# Fitting an antibody to a Pseudomonas LuxR-type domain

How does an antibody cover a surface where greasy and charged groups lie side by side? This site, on an HTH LuxR-type domain-containing protein from Pseudomonas, mixes aromatic rings, acids and an arginine across several helices and a short loop. Covering the rings can shield them from water, but covering a polar group takes away water that the binder may need to replace. Binding has not been measured here, and every structure and outcome comes from computation.

Target sequence: MYRSTTASIQPLPAQVSFQPQECKQPHAIKLTAREKEVLQWSAIGKSSWEIAQIVDCTEAGVNYHFCNIRRKFGVRSRWIAMVMALEQGLIQTP

Starting antibody Fv: VH: QVQLQQSGPGLVKPSQTLSLTCTVAGGSVGERFVKWSWIRQPAGKGLEWIGRILNGIETNYNPSLKSRVTISVDTSKNQFSLRLSSVTAEDTAVYYCARSGSNRGDSYGRIDVWGKGTTVTVSS VL: AIRMTQSPSSLSASVGDRVTITCQASQDVLPELNWYQQKPGKAPKLLIYVASKLQTGVPSRFSGSGFGTDFTFTISSLQPEDIATYYCQQFEDYPKTFGQGTKLEIK

A model of the two together, with the target as the first chain:
């Protein structure tokens, strides 16, 4: 297993997308179908425990998916990851 | 203790719709976080998950059957049902209804209650 | 869909033998895997959940282990009533999928 490196995430990613610039598109974040599903339920306000019951898996499994989601967005907060996913159209508004 | 009682016809003609019903005894079909599932098994073959319904929240279907399958709940009769349209001989199987999940949060993804099965033959 | 491959497809063993069945997932399923026993003419019965947890009322000779893609189911001392087909099943993602089954016979 490779060592994990977590970088501090900057305030800008969630705020920049309301007025797109011509210089560069954001690189595509690829969420698995399960990652989108757990993030979508989180956006509706479900806890990790509730999500586990809804999708019929373990709470540890749900938390593992959120860890992967945060890593993919380069953020420490799943709230920030959720906002970024909404802004990029990766999940739907509740 | 929850028990599942299956009903429905054992013989269906090709191109018709298979309809099966499962009655929940000793529990409520509307119980929070309980998933009501259908699984089938062709004779001498393995198990195929058809789909599940979480009452009032979500359904999920096996993509291989998605265009032909509907799972629904009838809370007044404490039942859940399977409809599989446009059947062929390939749909001949034993059909099981099943439960997973628990309002107590200790389900851990297990299918812990199964009906006895209904043998369905699609005559061609 | 996540493909589950069991090995072996069938096996014969004597009463008292240690029996091992493996299950391989086509992608990481964490420990989110169950084992079921199905006797002829009967519905499947859950034995092991979350890779290694023993379902209530299941004899302690049954056990499971694994994480990720490789899982093992073991009967420590085979009994005559253990004649059945055994299935693994992942629940990490939809659709839930079963292995093709392992038919266990007693010599």
């Amino acid at each position: 297993m490779y060592r994990s490196t977590t970088a501090s995430i900057q305030p800008l990613p969630a705020q920049v997308s309301f007025q797109p610039q011509e210089c560069k598109q954001p690189h595509a974040i690829k969420l698995t179908a399960r990652e989108k599903e757990v993030l979508q339920w989180s956006a509706i306000g479900k806890s990790s425990w509730e999500i586990a019951q809804i999708v019929d898996c373990t709470e540890a499994g749900v938390n593992y998916h959120f860890c992967n989601i945060r890593r993919k967005f380069g953020v420490r907060s799943r709230w920030i990851a959720m906002v970024m996913a909404l802004e990029q159209g990766l999940i739907q508004t509740p | 203790q929850v028990q599942l009682q299956q009903s429905g016809p054992g013989l269906v003609k090709p191109s018709q719709t298979l309809s099966l019903t499962c009655t929940v005894a000793g529990g409520s079909v509307g119980e929070r976080f309980v998933k009501w599932s259908w699984i089938r098994q062709p004779a001498g073959k393995g198990l195929e998950w058809i789909g599940r319904i979480l009452n009032g929240i979500e359904t999920n279907y096996n993509p291989s059957l998605k265009s032909r399958v509907t799972i629904s709940v009838d809370t007044s009769k404490n039942q859940f049902s399977l409809r599989l349209s446009s059947v062929t001989a390939e749909d001949t199987a034993v059909y099981y209804c099943a439960r997973s999940g628990s309002n107590r949060g200790d389900s851990y993804g297990r299918i812990d209650v199964w009906g006895k099965g209904t043998t369905v033959t699609v005559s061609s | 869909a996540i493909r589950m491959t069991q090995s072996p497809s069938s096996l014969s063993a004597s009463v008292g033998d240690r029996v091992t069945i493996t299950c391989q997932a086509s992608q990481d399923v964490l420990p989110e895997l169950n084992w079921y026993q199905q006797k002829p003419g009967k519905a499947p019965k859950l034995l092991i959940y979350v890779a290694s947890k023993l379902q209530t009322g299941v004899p302690s000779r049954f056990s499971g282990s694994g994480f990720g893609t490789d899982f093992t189911f073991t009967i420590s001392s085979l009994q005559p009533e253990d004649i059945a087909t055994y299935y693994c099943q992942q629940f990490e993602d939809y659709p839930k999928t079963f292995g093709q089954g392992t038919k266990l016979e007693i010599k």

Residues are numbered sequentially along each chain, not by an antibody convention. Each design is made from, and compared with, the best one so far, called the parent.

## The edge beside target Arg34 and Glu37

What does light-chain D93L do? It is predicted to be harmless, with no real gain, so the parent stays. Asp93 lies close to the like charge of target Glu37, whereas leucine rests against target Arg34. However, light-chain Lys96 loses its salt bridge to target Asp56 and approaches the positive Arg34. One repulsion may simply have replaced another.

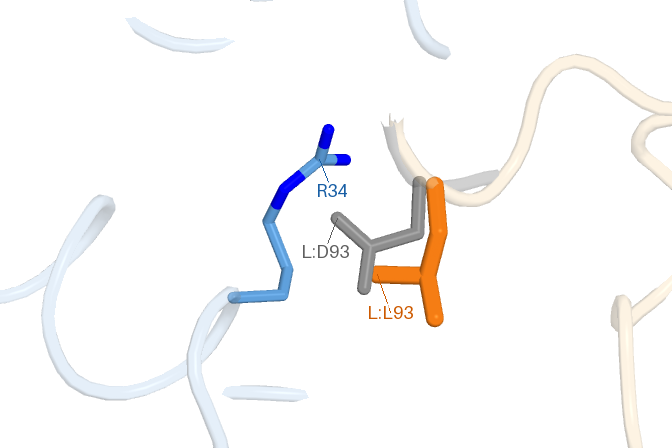
Light-chain D93L beside target Arg34, with the old side chain in gray, the new one in orange and target residues in blue. Only one of the repeated predictions is pictured each time, with dashes for its possible hydrogen bonds; the text goes by what most predictions agree on, which may be fewer bonds.

How does heavy-chain E58V + light-chain E92T fare? The modelled interaction gets weaker. Valine removes another acid from near target Glu37 but makes no lasting contact. Thr92 keeps the backbone hydrogen bond to target Arg34 and loses the bond to His65. Heavy-chain Arg32 and Ile57 also release target Glu50 and Trp41. These losses may outweigh any relief of repulsion.

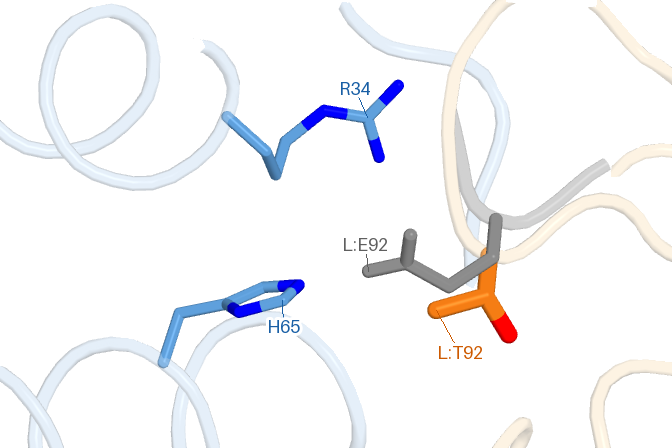
Light-chain E92T with target Arg34 and His65.

## The helix around target Gln53 and the loop beyond

What follows from heavy-chain F33T + light-chain D28I? The pair is predicted to impair binding severely. Phe33, in heavy-chain CDR1, lies across target Trp49, Gln53 and Ile54, while Asp28 only grazes target Tyr64. The design has no reliable placement, so its contacts cannot be read, though threonine would be expected to cover much less surface than the ring.

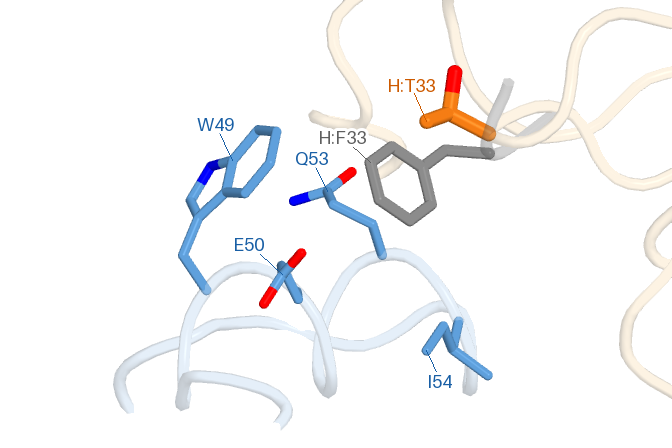
Heavy-chain F33T, laid onto the parent's pose, with target Trp49, Glu50, Gln53 and Ile54.

What about heavy-chain R52Y + light-chain L30Y? Predicted binding falls sharply, and the model cannot settle on a complex. In the parent, Arg52 hydrogen-bonds to the backbone of target Ile54, and Leu30 leans on target Tyr64. Rigid rings may fit these spaces poorly, but either substitution could be responsible.

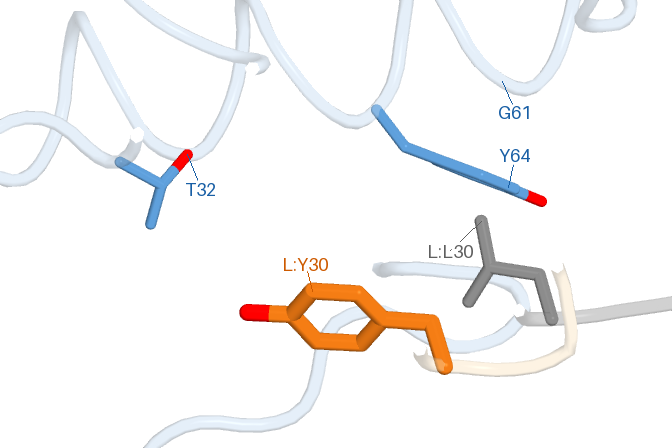
Light-chain L30Y with target Thr32, Gly61 and Tyr64.

How does heavy-chain F33H + E58I compare? It is predicted to be harmful, and its position on the target is uncertain. Histidine keeps a ring at position 33, but a smaller, more polar one that may suit target Trp49 and Ile54 less well. The simultaneous loss of the acid near target Glu37 prevents a clean comparison.

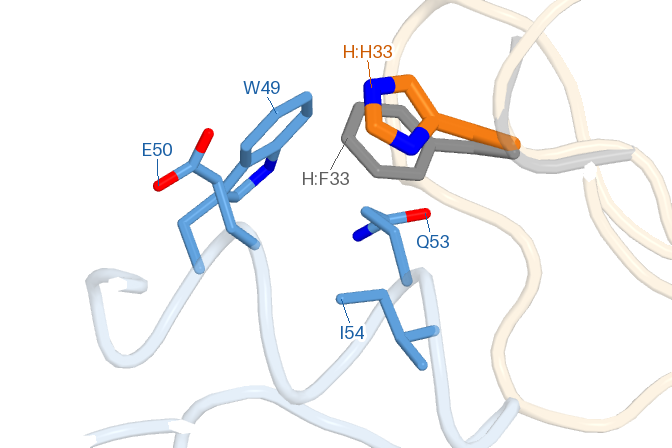
Heavy-chain F33H, laid onto the parent's pose, near target Trp49, Gln53 and Ile54.

What comes of heavy-chain G109K + light-chain E32N? Together they are predicted to diminish binding. Where glycine only brushes target Asp56, lysine reaches Cys57 and Thr58 and bonds to the Cys57 backbone. Asn32 keeps a hydrogen bond to target Thr58 but gives up the glutamate's packing and its bond to that residue's backbone. Around target Asp56, heavy-chain Arg52 gains a salt bridge while heavy-chain Ser100 loses its bond. New contacts do not necessarily pay for those lost.

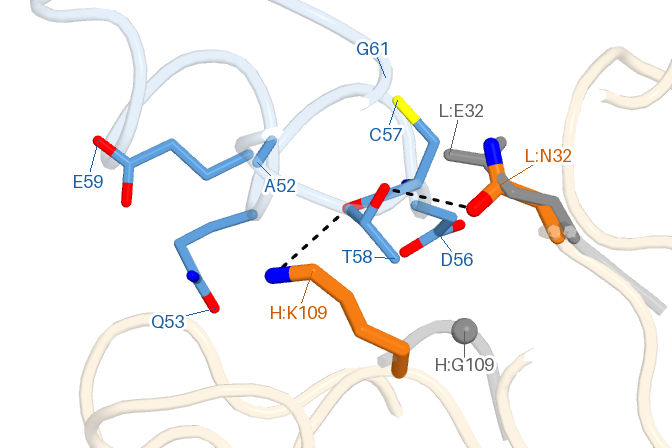
Light-chain E32N and heavy-chain G109K around target Asp56, Cys57 and Thr58.

What happens with heavy-chain F33S + light-chain Y94H? The modelled interaction weakens, and no dependable pose emerges. Serine removes the ring that covers target Trp49, and histidine replaces a tyrosine bonded to the backbone of target Val55. This design alone cannot separate their effects.

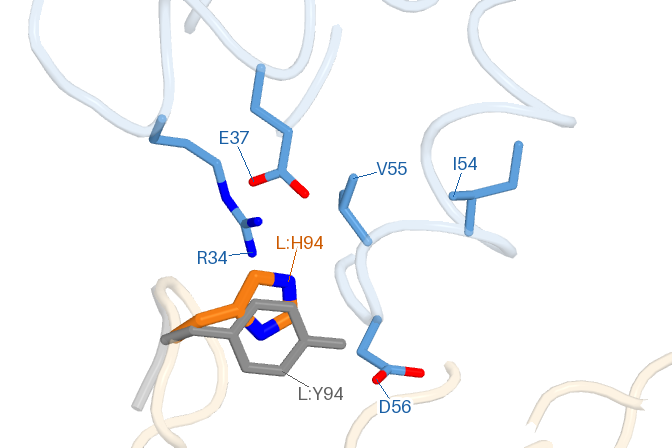
Light-chain Y94H near target Arg34, Val55 and Asp56.

Does heavy-chain R32K + S102K change anything? Predicted binding is about the same, and the parent is kept. Lys32 does not maintain the arginine's salt bridge to target Glu50, and Lys102, like the serine, scarcely reaches target Gln53. Heavy-chain Asn103 gains hydrogen bonds to target Ala52 and Gln53, while some contacts with Asp56, Thr58 and Tyr64 lapse. The Glu50 bridge appears replaceable.

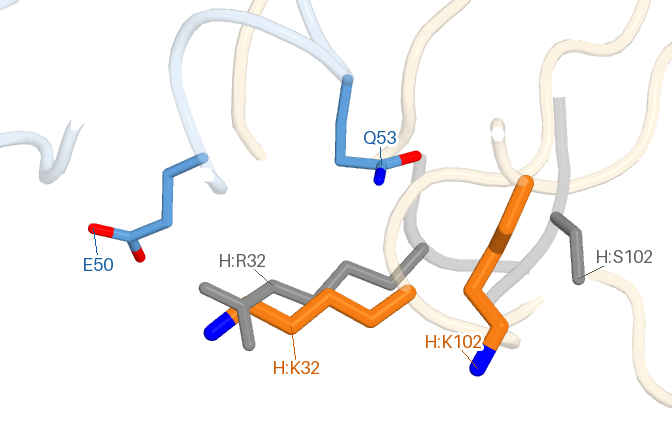
Heavy-chain R32K and S102K with target Glu50 and Gln53.

What does heavy-chain F33S do alone? It is predicted to impair binding, again leaving the placement unresolved. Losing the phenylalanine is therefore enough to do harm, with no need to invoke the earlier light-chain Y94H. Every replacement tried here is smaller and more polar, which suggests that the surface around target Trp49 needs a broad hydrophobic partner.

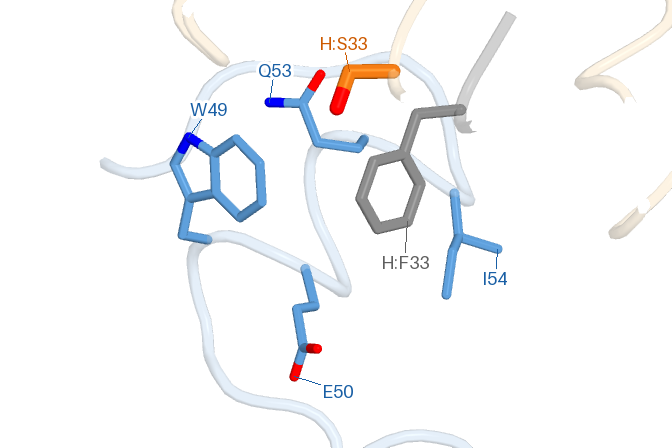
Heavy-chain F33S with target Trp49, Glu50, Gln53 and Ile54.

Where does heavy-chain L54I + light-chain E32D stand? It is predicted to be harmless, but does not displace the parent. The new isoleucine meets target Ile54 much as leucine does. Asp32 no longer bonds to the backbone of target Thr58, yet still packs against that residue and bonds to its side chain. Both positions seem to tolerate a close chemical relative.

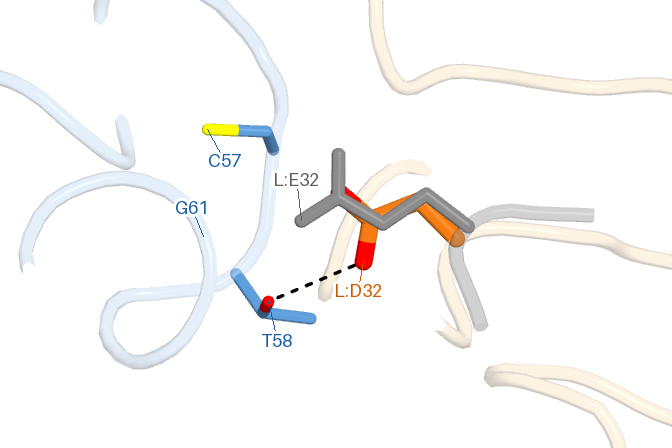
Light-chain E32D with target Cys57, Thr58 and Gly61.

## The light-chain face

What is the effect of light-chain E92L? It is predicted to boost binding, and this design becomes the parent. The CDR3 glutamate hydrogen-bonds to target His65 and, through its backbone, to Arg34. Leucine bonds to both through its backbone and adds packing against target Gly61, Tyr64 and His65. This helix face probably favors a nonpolar side chain with enough reach, since the shorter threonine tried earlier adds no such packing. Meanwhile, heavy-chain Arg52 forms a salt bridge with target Glu37, and heavy-chain Glu58 bonds to target Trp41.

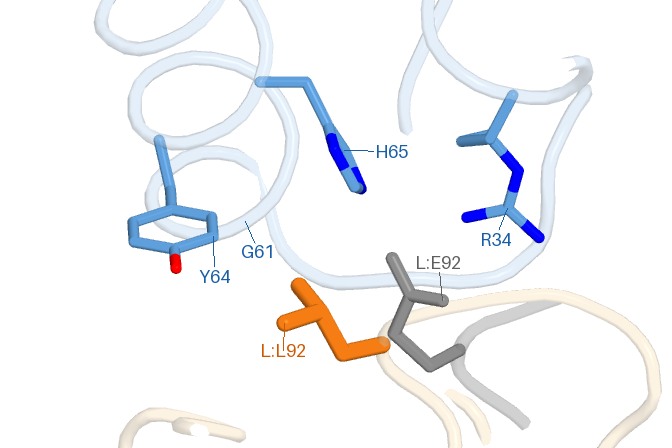
Light-chain E92L with target Arg34, Gly61, Tyr64 and His65.

Does light-chain V50T matter? The modelled interaction is essentially unchanged, so the substitution is not kept. In the new parent this CDR2 valine only skims target Thr58, and the similarly sized threonine finds no steady partner. A hydroxyl presumably offers little so far out.

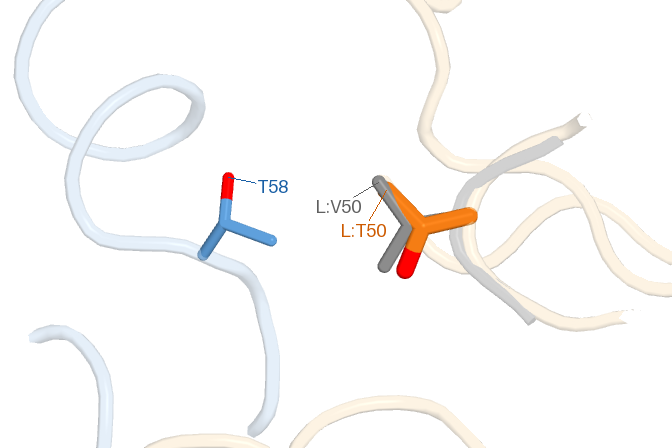
Light-chain V50T near target Thr58.

How does light-chain P31A + Y94L turn out? The modelled interaction gets stronger, and both substitutions are carried forward. Neither proline nor alanine at position 31 holds a contact with the target. Leu94 keeps the tyrosine's packing against target Arg34 but loses its bond to the Val55 backbone, while the backbone of heavy-chain Gly109 gains a bond to target Asp56. The loops may settle more comfortably, though the contacts do not show which substitution helps.

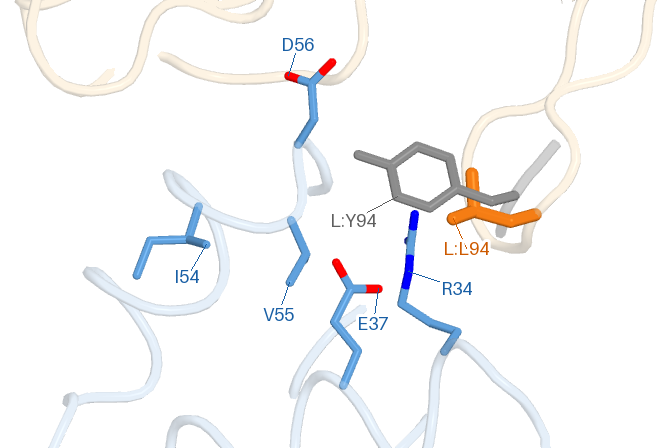
Light-chain Y94L near target Arg34, Val55 and Asp56.

What about light-chain E32Q? This substitution is predicted to be harmful. Glutamine reproduces the glutamate's packing and hydrogen bonds at target Thr58, so the contacts do not explain the decline. Aspartate is tolerated here, while both amides appear in designs predicted to be weaker, hinting that the negative charge itself matters.

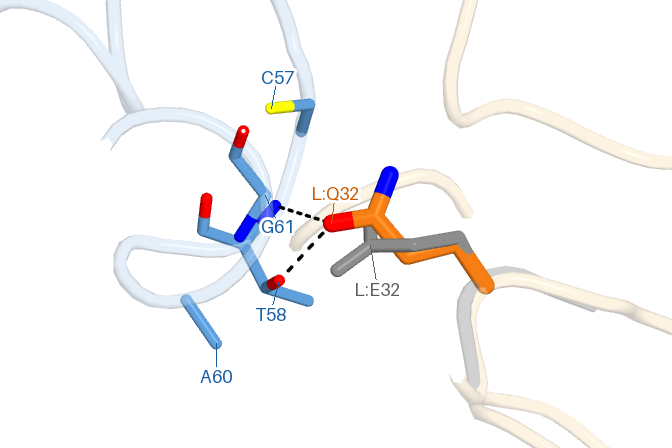
Light-chain E32Q with target Cys57, Thr58, Ala60 and Gly61.

## The central loop and its aromatic flanks

What results from heavy-chain K35Y + light-chain L30Q? The pair is predicted to diminish binding greatly. Lys35 forms a salt bridge with target Asp56 and bonds to the Gln53 backbone. Tyrosine spreads over target Ile54, Val55 and Asp56 and bonds to the Ile54 backbone, but offers the acid no countercharge. Heavy-chain Phe33 also slips off target Trp49. Gln30 still touches target Tyr64, so the lysine is the likelier culprit, though it is not tested alone.

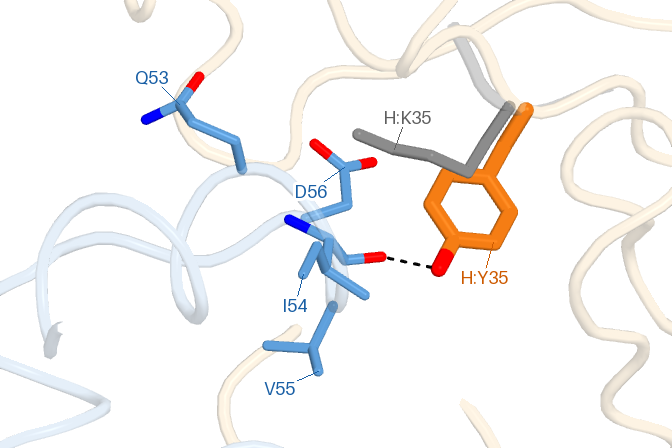
Heavy-chain K35Y with target Gln53, Ile54, Val55 and Asp56.

How does light-chain D28N + D93G perform? It is predicted to improve binding and becomes the parent. Asn28 packs against target Tyr64, which the aspartate only grazes. Gly93 makes a backbone hydrogen bond to target Arg34, which Asp93 hardly reaches. Leucine at 93 brought no predicted gain in the starting design, so glycine's flexibility may count for more than removing the acid, but the credit cannot be divided between the substitutions.

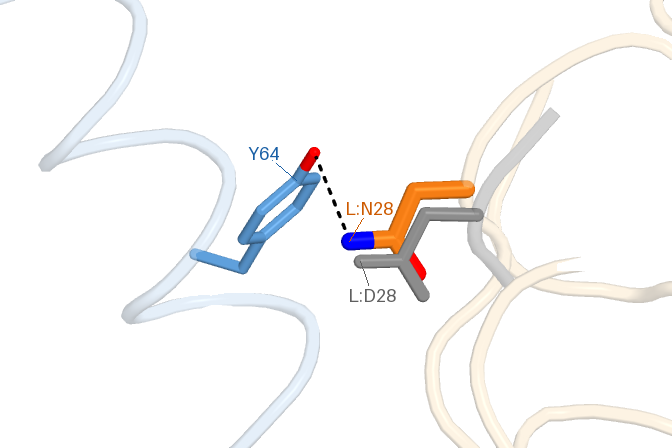
Light-chain D28N beside target Tyr64.

What does heavy-chain I57V + light-chain G93R bring? Predicted binding weakens. The shorter valine keeps target Trp41 but loses contact with target Ile54. Arg93 trades the glycine's backbone bond to target Arg34 for a bond to Tyr64, and light-chain Asn28 stops packing on that ring. Reduced hydrophobic cover and a positive charge near Arg34 could each contribute.

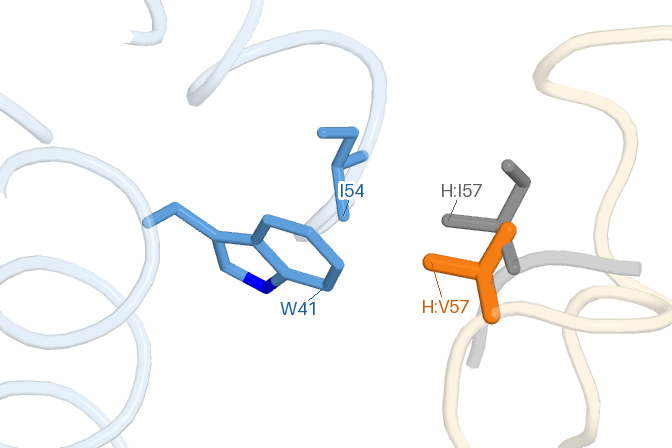
Heavy-chain I57V with target Trp41 and Ile54.

How does light-chain E32Y fare? It is predicted to be very harmful. In this parent, Glu32 bonds to target Thr58 and to the backbone of both Thr58 and Gly61. Tyrosine loses all of this and rests on target Cys57 instead, while heavy-chain Arg52 loses its salt bridge to target Glu37. A bulky, uncharged ring apparently cannot serve this polar spot and shifts the wider interface.

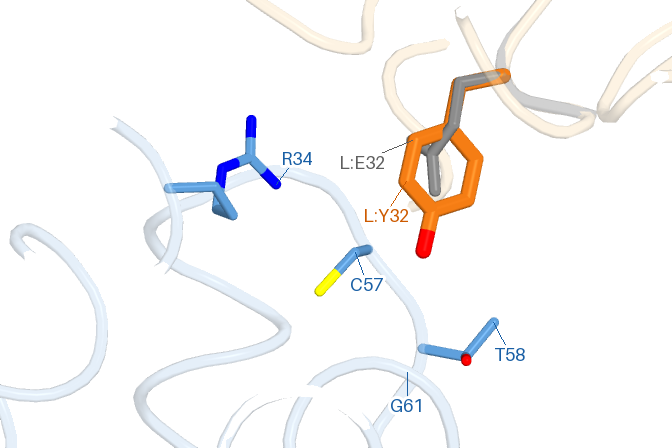
Light-chain E32Y, with the parent laid onto the new pose, near target Arg34, Cys57, Thr58 and Gly61.

## What the target asks of a binder

The best design carries light-chain D28N + P31A + E92L + D93G + Y94L, with the heavy chain unchanged. It is predicted to bind far better than the start, and its interface is modelled with confidence.

Final sequence: VH: QVQLQQSGPGLVKPSQTLSLTCTVAGGSVGERFVKWSWIRQPAGKGLEWIGRILNGIETNYNPSLKSRVTISVDTSKNQFSLRLSSVTAEDTAVYYCARSGSNRGDSYGRIDVWGKGTTVTVSS VL: AIRMTQSPSSLSASVGDRVTITCQASQNVLAELNWYQQKPGKAPKLLIYVASKLQTGVPSRFSGSGFGTDFTFTISSLQPEDIATYYCQQFLGLPKTFGQGTKLEIK

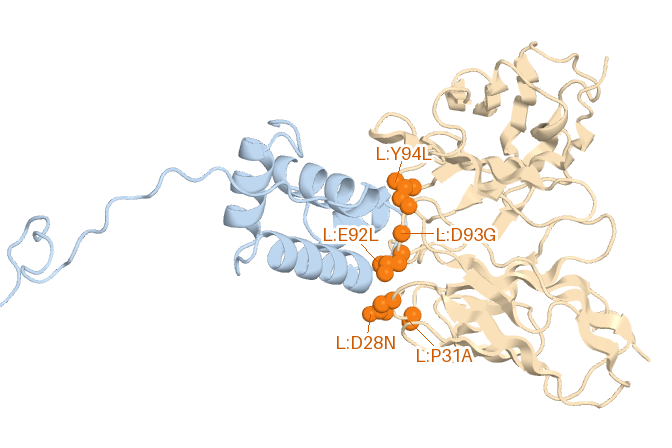
The whole final complex, with the target in pale blue, the binder in pale orange and side chains that differ from the start as orange spheres.

The predictions favor a polar center with hydrophobic cover on either side. At the center, target Asp56 pairs with heavy-chain Lys35 and light-chain Lys96, supported by heavy-chain Ser100 and Ser107. Target Thr58 is best served by an acid at light-chain 32, with heavy-chain Tyr108 and light-chain Phe91 packed alongside.

On one flank, the predictions favor heavy-chain Phe33 over target Trp49 and Gln53, and aliphatic residues at heavy-chain 54 and 57 against target Ile54 and Trp41. Heavy-chain Arg52 supplies a countercharge for target Glu37. On the other flank, they favor light-chain Leu92 against target Gly61, Tyr64 and His65, with light-chain Asn28 and Leu30 also meeting Tyr64. Target Arg34 is met by light-chain Leu94 and the backbone of light-chain 92 and 93.

The clearest things to avoid in these models are a small polar residue at heavy-chain 33 and a neutral or bulky replacement for light-chain Glu32. Tyrosine at heavy-chain 35 or 52 and arginine at light-chain 93 also look unfavorable, although that evidence comes only from paired substitutions.